Scientist: What surface does the binder cover?

Colleague: A patch of beta strands and adjoining loops on a phage head-tail joining protein from Actinomycetes, where small hydrophobic side chains sit among charged ones. The binder is a nanobody. All structures and binding changes here are computer predictions, not laboratory measurements.

Scientist: The target sequence is: MFFFDSLVRVRAGTRTDRGGNTVPDWSADKVVRVPVGQLNIQPSSQAEGSSTSSGAADPTRTAVVTGWRVQSAEGTRPDITAADRLEWRGMVLEVEGEVAEWSDPLTGAVHHVEFTMTRATG

The starting nanobody, numbered sequentially rather than by an antibody scheme, is: QVQLQESGGGLVQAGGSLRLSCAASGSISSMDLVGWYRQAPGKQRELVAHSFSGGNTSYADSVKGRFTISRDNAKNTVYLQMNSLKPEDTAVYYCNALKYRNEGLADDYWGQGTQVTVSS

A model of the two together, with the target as the first chain:
């Protein structure tokens, strides 16, 4: 497995709303963008299209990748949380579920992280 | 503090080519990534291409095979070669550079933009 992929992590800033609540601020001047390297990014899910699956002949529909599995290189723990957005290959993506941290059973140190990312709905 | 200035935009017919340049006031070889973004009227700014310090590049699917990002570290300049241009490529194109600092912080530099208009 090779770890040559890179992306940009985008993290919201914060602001206080009129009710005193801390809420995310995704405005361009408040987000913090950080490059993250040493990743392996592979397709993990597809929305399959088939002329036979719809009951109608639609031969132009093909499988479309809808999700990607991300794994960091051994000995790395990139600072990515489930609330972050990711810029990769012209897409804005969101973490699906949680970021899993895997520990080295011999040392107890973080061995790497893994997560799934999907295209942000807006 | 680094300043970025784009040039090379203009009006071109569909199928034509343009080369955008982004001159930096500081070293681009020290940046963790440089990139091009674009914003069409009424739309959000979108990523076009990244060039990472390790030499890897990535492209939006809509431009892959037509656009090429490159850099000339000696001239502190980033390029975007745009071939087979389509009306959908009409936008203001922005140069971006990111430099990692520490503790989740990075310096995030943007240019002022250059207009590209592709007529059909």
């Amino acid at each position: 497995m090779f770890f040559f992929d890179s992306l940009v992590r985008v993290r919201a800033g914060t602001r206080t709303d009129r009710g005193g609540n801390t809420v995310p601020d995704w405005s361009a001047d408040k987000v913090v963008r950080v490059p993250v390297g040493q990743l392996n990014i592979q397709p993990s899910s597809q929305a399959e299209g088939s002329s036979t699956s719809s009951g109608a002949a639609d031969p132009t529909r093909t499988a479309v990748v809808t999700g990607w599995r991300v794994q960091s290189a051994e000995g790395t723990r990139p600072d990515i949380t489930a609330a972050d957005r990711l810029e990769w290959r012209g897409m804005v993506l969101e973490v699906e579920g949680e970021v899993a941290e895997w520990s080295d059973p011999l040392t107890g140190a973080v061995h790497h992280v893994e997560f799934t990312m999907t295209r942000a709905t807006g | 503090q680094v300043q970025l200035q784009e040039s090379g935009g203009g009006l071109v017919q569909a199928g034509g080519s343009l080369r955008l340049s982004c001159a930096a006031s500081g070293s681009i070889s020290s940046m963790d990534l440089v990139g091009w973004y674009r914003q069409a009227p009424g739309k959000q700014r979108e990523l076009v291409a990244h060039s990472f310090s390790g030499g890897n590049t990535s492209y939006a699917d809509s431009v892959k095979g037509r656009f090429t990002i490159s850099r000339d570290n000696a001239k502190n300049t980033v390029y975007l070669q745009m071939n087979s241009l389509k009306p959908e490529d009409t936008a203001v194109y922005y140069c971006n550079a990111l430099k990692y600092r520490n503790e989740g912080l990075a310096d995030d530099y943007w240019g002022q933009g250059t207009q590209v208009t592709v007529s059909s």

Take N56P in CDR2, where Asn56 hydrogen-bonds to the backbone of target Phe4. What does proline do?

Colleague: It is predicted to strengthen binding, and this variant becomes the parent sequence, the one to build on and compare against. Pro56 only grazes Phe4, while binder Leu33 stops packing on target Pro35. Binder Lys64 also no longer sits near target Arg89. Relief of that like-charge pairing, or a stiffer loop, may outweigh the lost hydrogen bond.

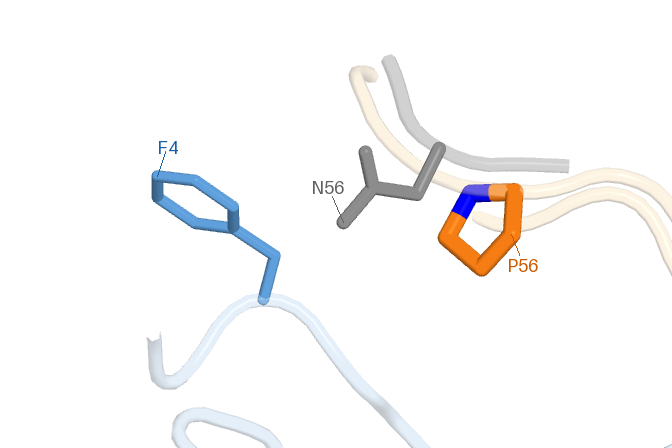
N56P beside target Phe4, with the old side chain gray, the new one orange and the target blue. In every panel, a dashed line is a polar contact in that particular model; the text counts only contacts that most of the models share.

Scientist: What about L105G with D108E in CDR3? Leu105 brushes target Val34, and Asp108 packs against target Arg33 and forms a salt bridge with it.

Colleague: The pair scores far below the parent, with no reliable binding pose. Glutamate keeps the charge but may overshoot the arginine, and glycine may loosen the loop. Either could be responsible.

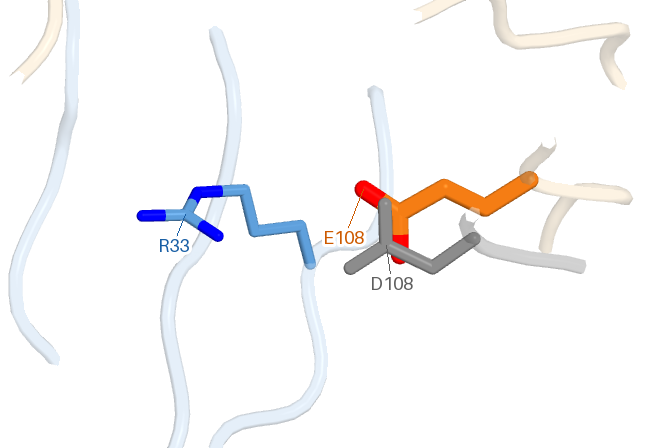
D108E beside target Arg33.

Scientist: And D32V, F52Y and A106F together? Asp32 in CDR1 rests on target Pro35, Phe52 in CDR2 on target Ser6 and Leu7, and Ala106 in CDR3 on target Val34.

Colleague: They are predicted to be very harmful, and the nanobody finds no convincing placement. Three contact points change in size or polarity at once, so none can be singled out.

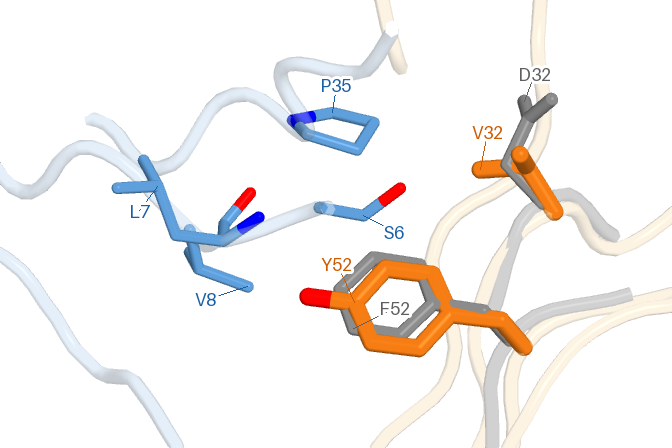
F52Y and D32V laid onto the parent's pose, with target Ser6, Leu7, Val8 and Pro35.

Scientist: Consider S58N with G104H. Ser58 in CDR2 lies against target Arg89, and Gly104 in CDR3 skims target Arg9, Val34 and Asp79.

Colleague: The predicted effect is positive, so both join the parent sequence. Asn58 just touches target Ser6. His104 makes a backbone hydrogen bond to Arg9, and both hydrogen-bonds to and packs on Asp79, which binder Glu103 now contacts too. Histidine can donate a hydrogen bond to a carboxylate, so this looks like a useful anchor, though the gain belongs to the pair.

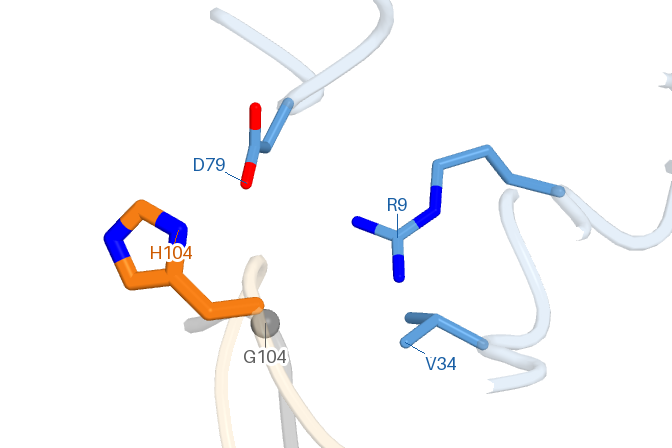
G104H with target Arg9, Val34 and Asp79.

Scientist: How do N96E and E103D fare in CDR3? Asn96 hydrogen-bonds to target Arg33, and Glu103 packs on target Asp79.

Colleague: Together they underperform badly in silico, leaving the pose uncertain. An acid facing arginine sounds attractive, but binder Asp108 already pairs with Arg33, and a second, longer acid might crowd or repel it. This variant alone cannot separate the two substitutions.

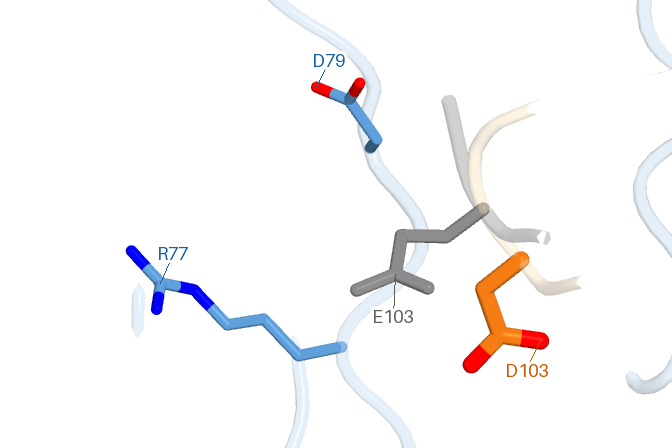
E103D, from the variant with N96E, near target Arg77 and Asp79.

Scientist: Then what about E103D alone, shortening the side chain that meets target Asp79?

Colleague: It is predicted to weaken binding, though less severely. Asp103 makes a backbone hydrogen bond to target Arg9 in place of the Asp79 contact, and binder Asp108 and Trp110 stop packing on target Arg33. The loop seems to settle less favorably. The milder loss also suggests that N96E adds damage in the pair.

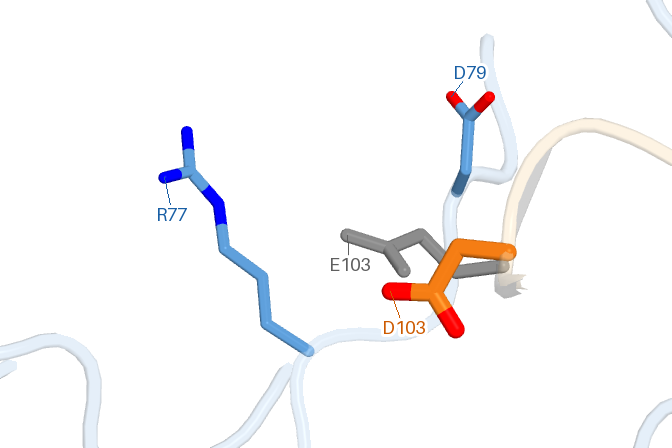
E103D on its own near target Arg77 and Asp79.

Scientist: In the current parent, Asp32 makes only slight contact with target Pro35. What happens with D32L?

Colleague: The predicted effect is strongly negative, with no dependable pose. So light a contact doesn't explain that. Aspartate may help shape CDR1 or suit an exposed position, which would also fit the result for the valine-containing variant.

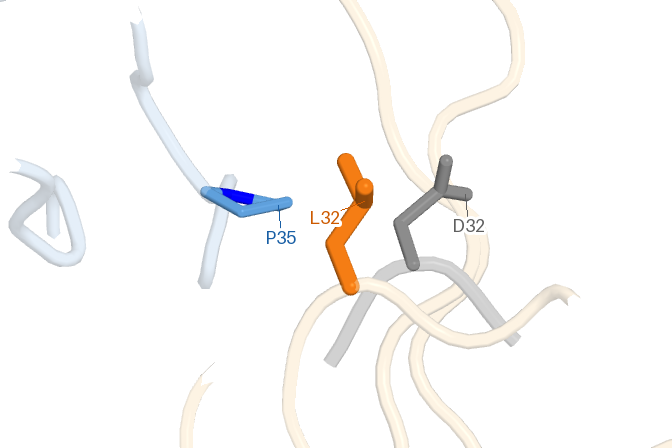
D32L beside target Pro35.

Scientist: Leu98 in CDR3 sits against target Val8, Arg33 and Pro35. What does L98Y do?

Colleague: It scores far below the parent, and no trustworthy complex emerges. Leucine probably fills a confined space between those side chains, where a rigid ring with a hydroxyl fits poorly.

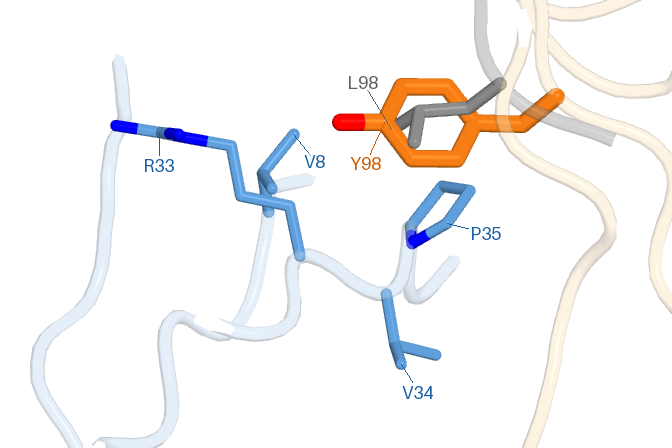
L98Y among target Val8, Arg33, Val34 and Pro35.

Scientist: And A106I, where the alanine packs on target Val34?

Colleague: That is predicted to be very harmful too, with no well-defined placement. A methyl group may be all that fits against Val34, consistent with the earlier variant carrying phenylalanine here.

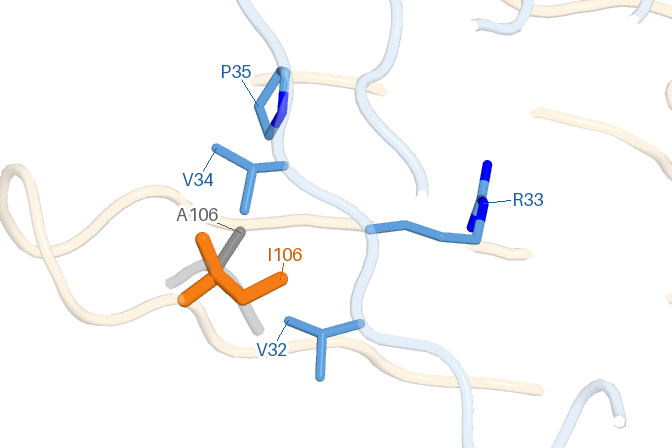
A106I with target Val32, Arg33, Val34 and Pro35.

Scientist: Back at Leu98 and its contacts with target Val8, Arg33 and Pro35, what about L98M?

Colleague: It is predicted to be harmless, scoring about level with the parent, which keeps leucine. Met98 holds on to Arg33 and Pro35 and trades Val8 for target Val34. A flexible hydrophobic chain of similar size can apparently adapt to this space.

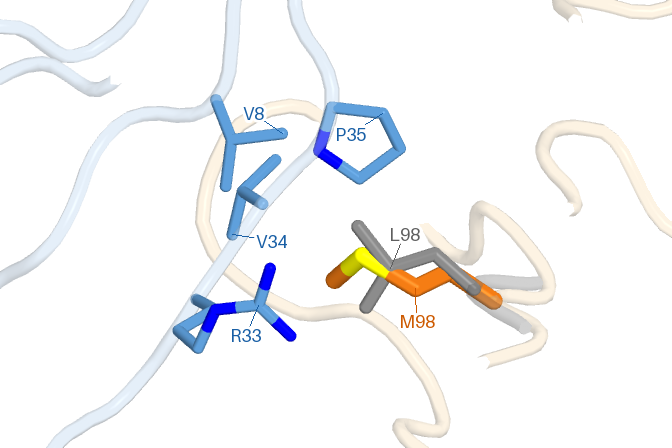
L98M among target Val8, Arg33, Val34 and Pro35.

Scientist: Suppose L98W comes with H104S. That changes the same leucine, plus the histidine bonded to target Arg9 and Asp79.

Colleague: The variant underperforms by a wide margin in silico and lacks a credible pose. Tryptophan may be too bulky, as tyrosine seems to be, and serine may not reach Asp79. Their shares of the loss are unknown.

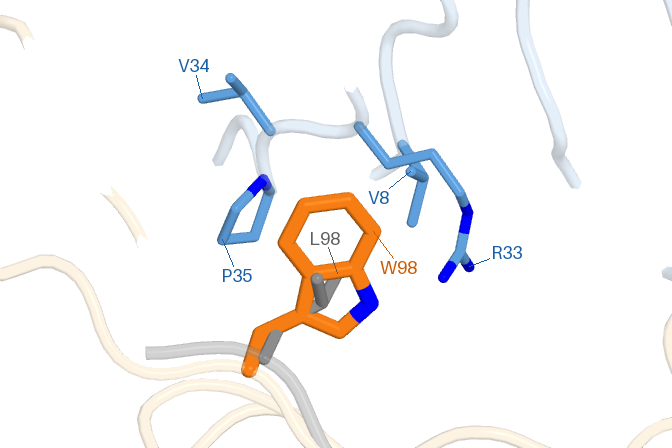
L98W laid onto the parent's pose, with target Val8, Arg33, Val34 and Pro35.

Scientist: What about P56G, L98M and Y100W? Pro56 lightly touches target Phe4 and Ser6, Leu98 packs as before, and Tyr100 in CDR3 lies on target Val34 and Pro35.

Colleague: This combination is predicted to weaken binding greatly, and its placement is unresolved. Since L98M alone is tolerated, suspicion falls on glycine's flexibility, tryptophan's bulk, or the way the three combine.

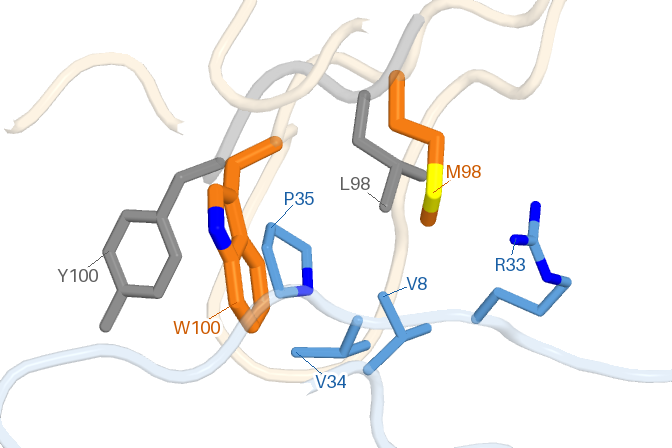
L98M and Y100W with target Val8, Arg33, Val34 and Pro35.

Scientist: Take F52Y with Y59W in CDR2. Phe52 packs on target Ser6 and Leu7, while Tyr59 brushes target Arg89.

Colleague: The predicted effect is strongly negative. The nanobody shifts position, and neither new residue keeps a consistent contact with the target. Both variants containing Tyr52 fare poorly, so its hydroxyl may be hard to accommodate, but neither isolates it, and Trp59 could contribute.

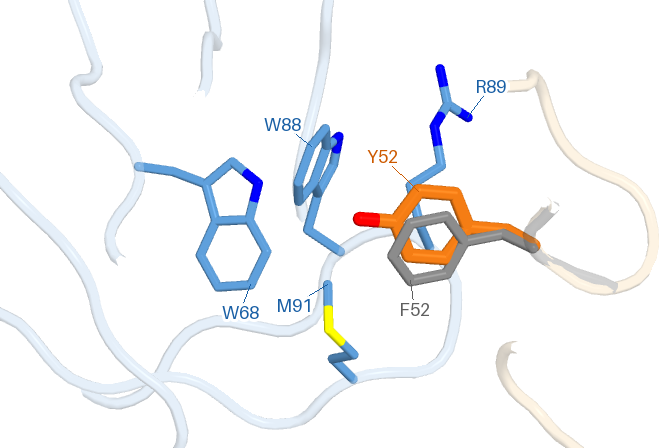
F52Y with the parent binder laid onto the variant's pose, showing target Trp68, Trp88, Arg89 and Met91.

Scientist: And H104Y alone? His104 has its backbone bond to target Arg9, plus its hydrogen bond and packing with target Asp79.

Colleague: Tyrosine scores far below histidine, and the pose becomes unreliable. Its polar group lies farther out, so it may miss Asp79 and crowd the site. Glycine supports a pose here earlier, which suggests a poor fit beyond simply losing a bond.

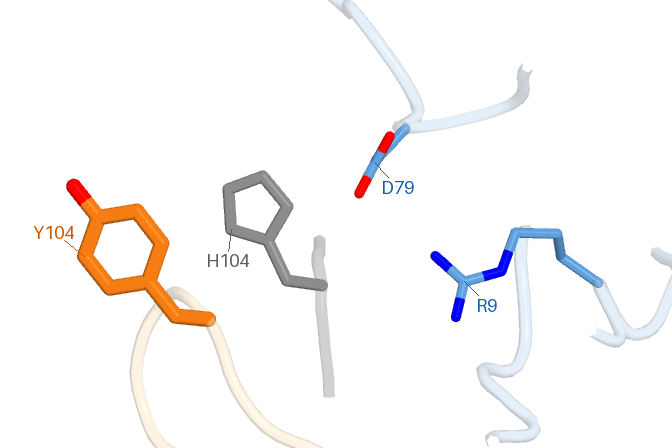
H104Y laid onto the parent's pose, with target Arg9 and Asp79.

Scientist: Leu33 in CDR1 only just reaches target Val8. What does L33M do?

Colleague: It is predicted to be helpful and enters the parent sequence. Met33 makes light contact with target Val8, Arg33 and Pro35, although binder Asp108 loses some packing on Arg33. The longer, unbranched chain may follow this surface better, but such faint contacts only partly explain the gain.

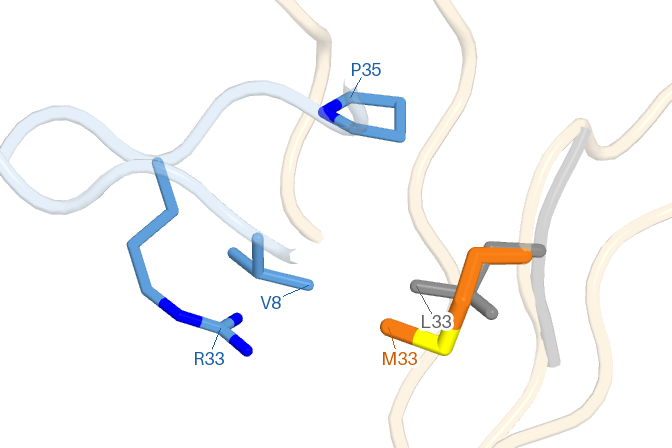
L33M with target Val8, Arg33 and Pro35.

Scientist: How about M31F, Y59F and L105T? Met31 in CDR1 has no lasting target contact, Tyr59 grazes target Arg89, and Leu105 grazes target Val32 and Val34.

Colleague: This variant outperforms the parent in silico, so all three carry forward. Phe31 still makes no consistent contact, Phe59 brushes Arg89 and target Gly90, and Thr105 keeps leucine's light contacts. Framework Leu47 gains packing on target Glu87. A subtle adjustment of fit is plausible, but no single substitution can take the credit.

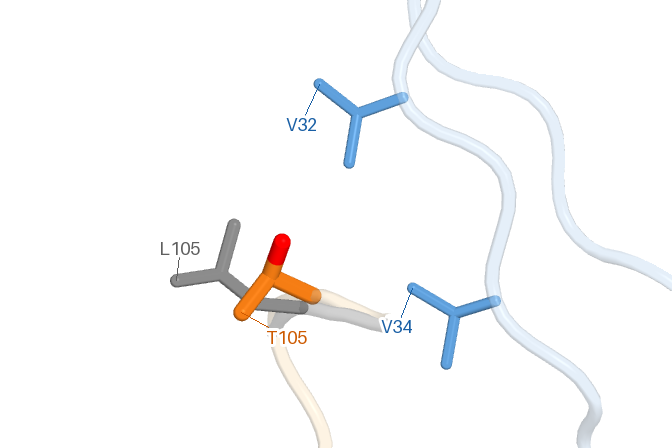
L105T beside target Val32 and Val34.

Scientist: Phe52 now packs on target Ser6, Leu7, Val8 and Pro35. What happens with F52N?

Colleague: It is predicted to weaken binding, so phenylalanine stays. Asn52 hydrogen-bonds to and packs on Ser6 but loses the other contacts. Binder Met33, Pro56 and Asp108 gain packing on target Pro35, Phe4 and Arg33, respectively. Meanwhile binder His50 stops packing on target Val8 and Glu87, and Pro56 on target Asp5. Those gains and a hydrogen bond apparently cannot replace a ring covering hydrophobic surface.

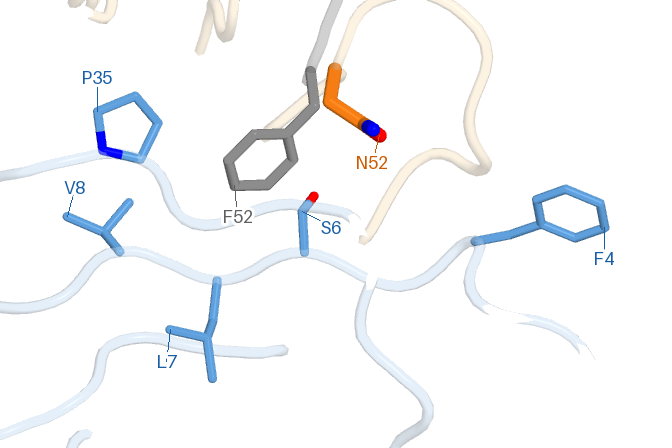
F52N with target Phe4, Ser6, Leu7, Val8 and Pro35.

Scientist: Which design comes out best overall?

Colleague: The one carrying M31F, L33M, N56P, S58N, Y59F, G104H and L105T. It scores far above the start, with a confidently predicted interface, though whether it really binds is unknown.

Its sequence is: QVQLQESGGGLVQAGGSLRLSCAASGSISSFDMVGWYRQAPGKQRELVAHSFSGGPTNFADSVKGRFTISRDNAKNTVYLQMNSLKPEDTAVYYCNALKYRNEHTADDYWGQGTQVTVSS

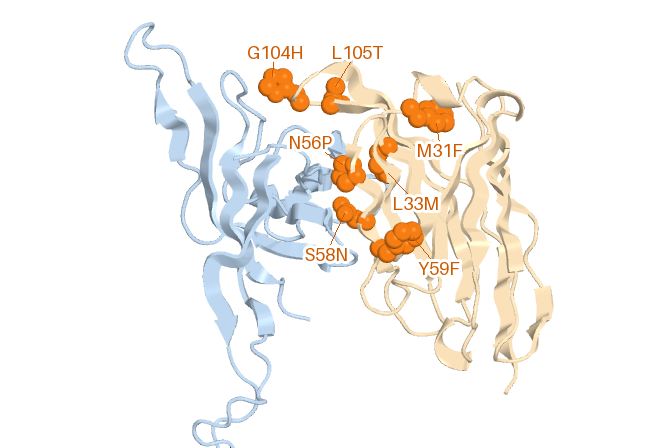
The final complex, with the target pale blue, the binder pale orange and side chains that differ from the start as orange spheres.

Scientist: So what does this target want from a binder?

Colleague: The predictions favor closely fitted hydrophobic packing over target Val8, Val34 and Pro35. On the binder, that means phenylalanine at 52, leucine or methionine at 98, a small alanine at 106 and the retained Tyr100. Methionine at 33 and proline at 56 are favored alongside them.

Polar partners complete the modelled interface. Target Arg33 takes hydrogen bonds from binder Tyr37 and Asn96 and a salt bridge from Asp108. Target Glu87 meets binder Tyr37, Leu47 and His50, and target Arg89 meets binder Asn58 and forms a salt bridge with Asp61. Binder His104 links target Arg9 and Asp79, with Glu103 beside it.

The predictions argue against aromatic bulk at binder position 98, larger side chains at 106, tyrosine at 104, leucine for Asp32, a shorter acid at 103 and a small polar residue at 52. Tyr52, Glu96 and Glu108 also deserve caution, though they appear only in combinations.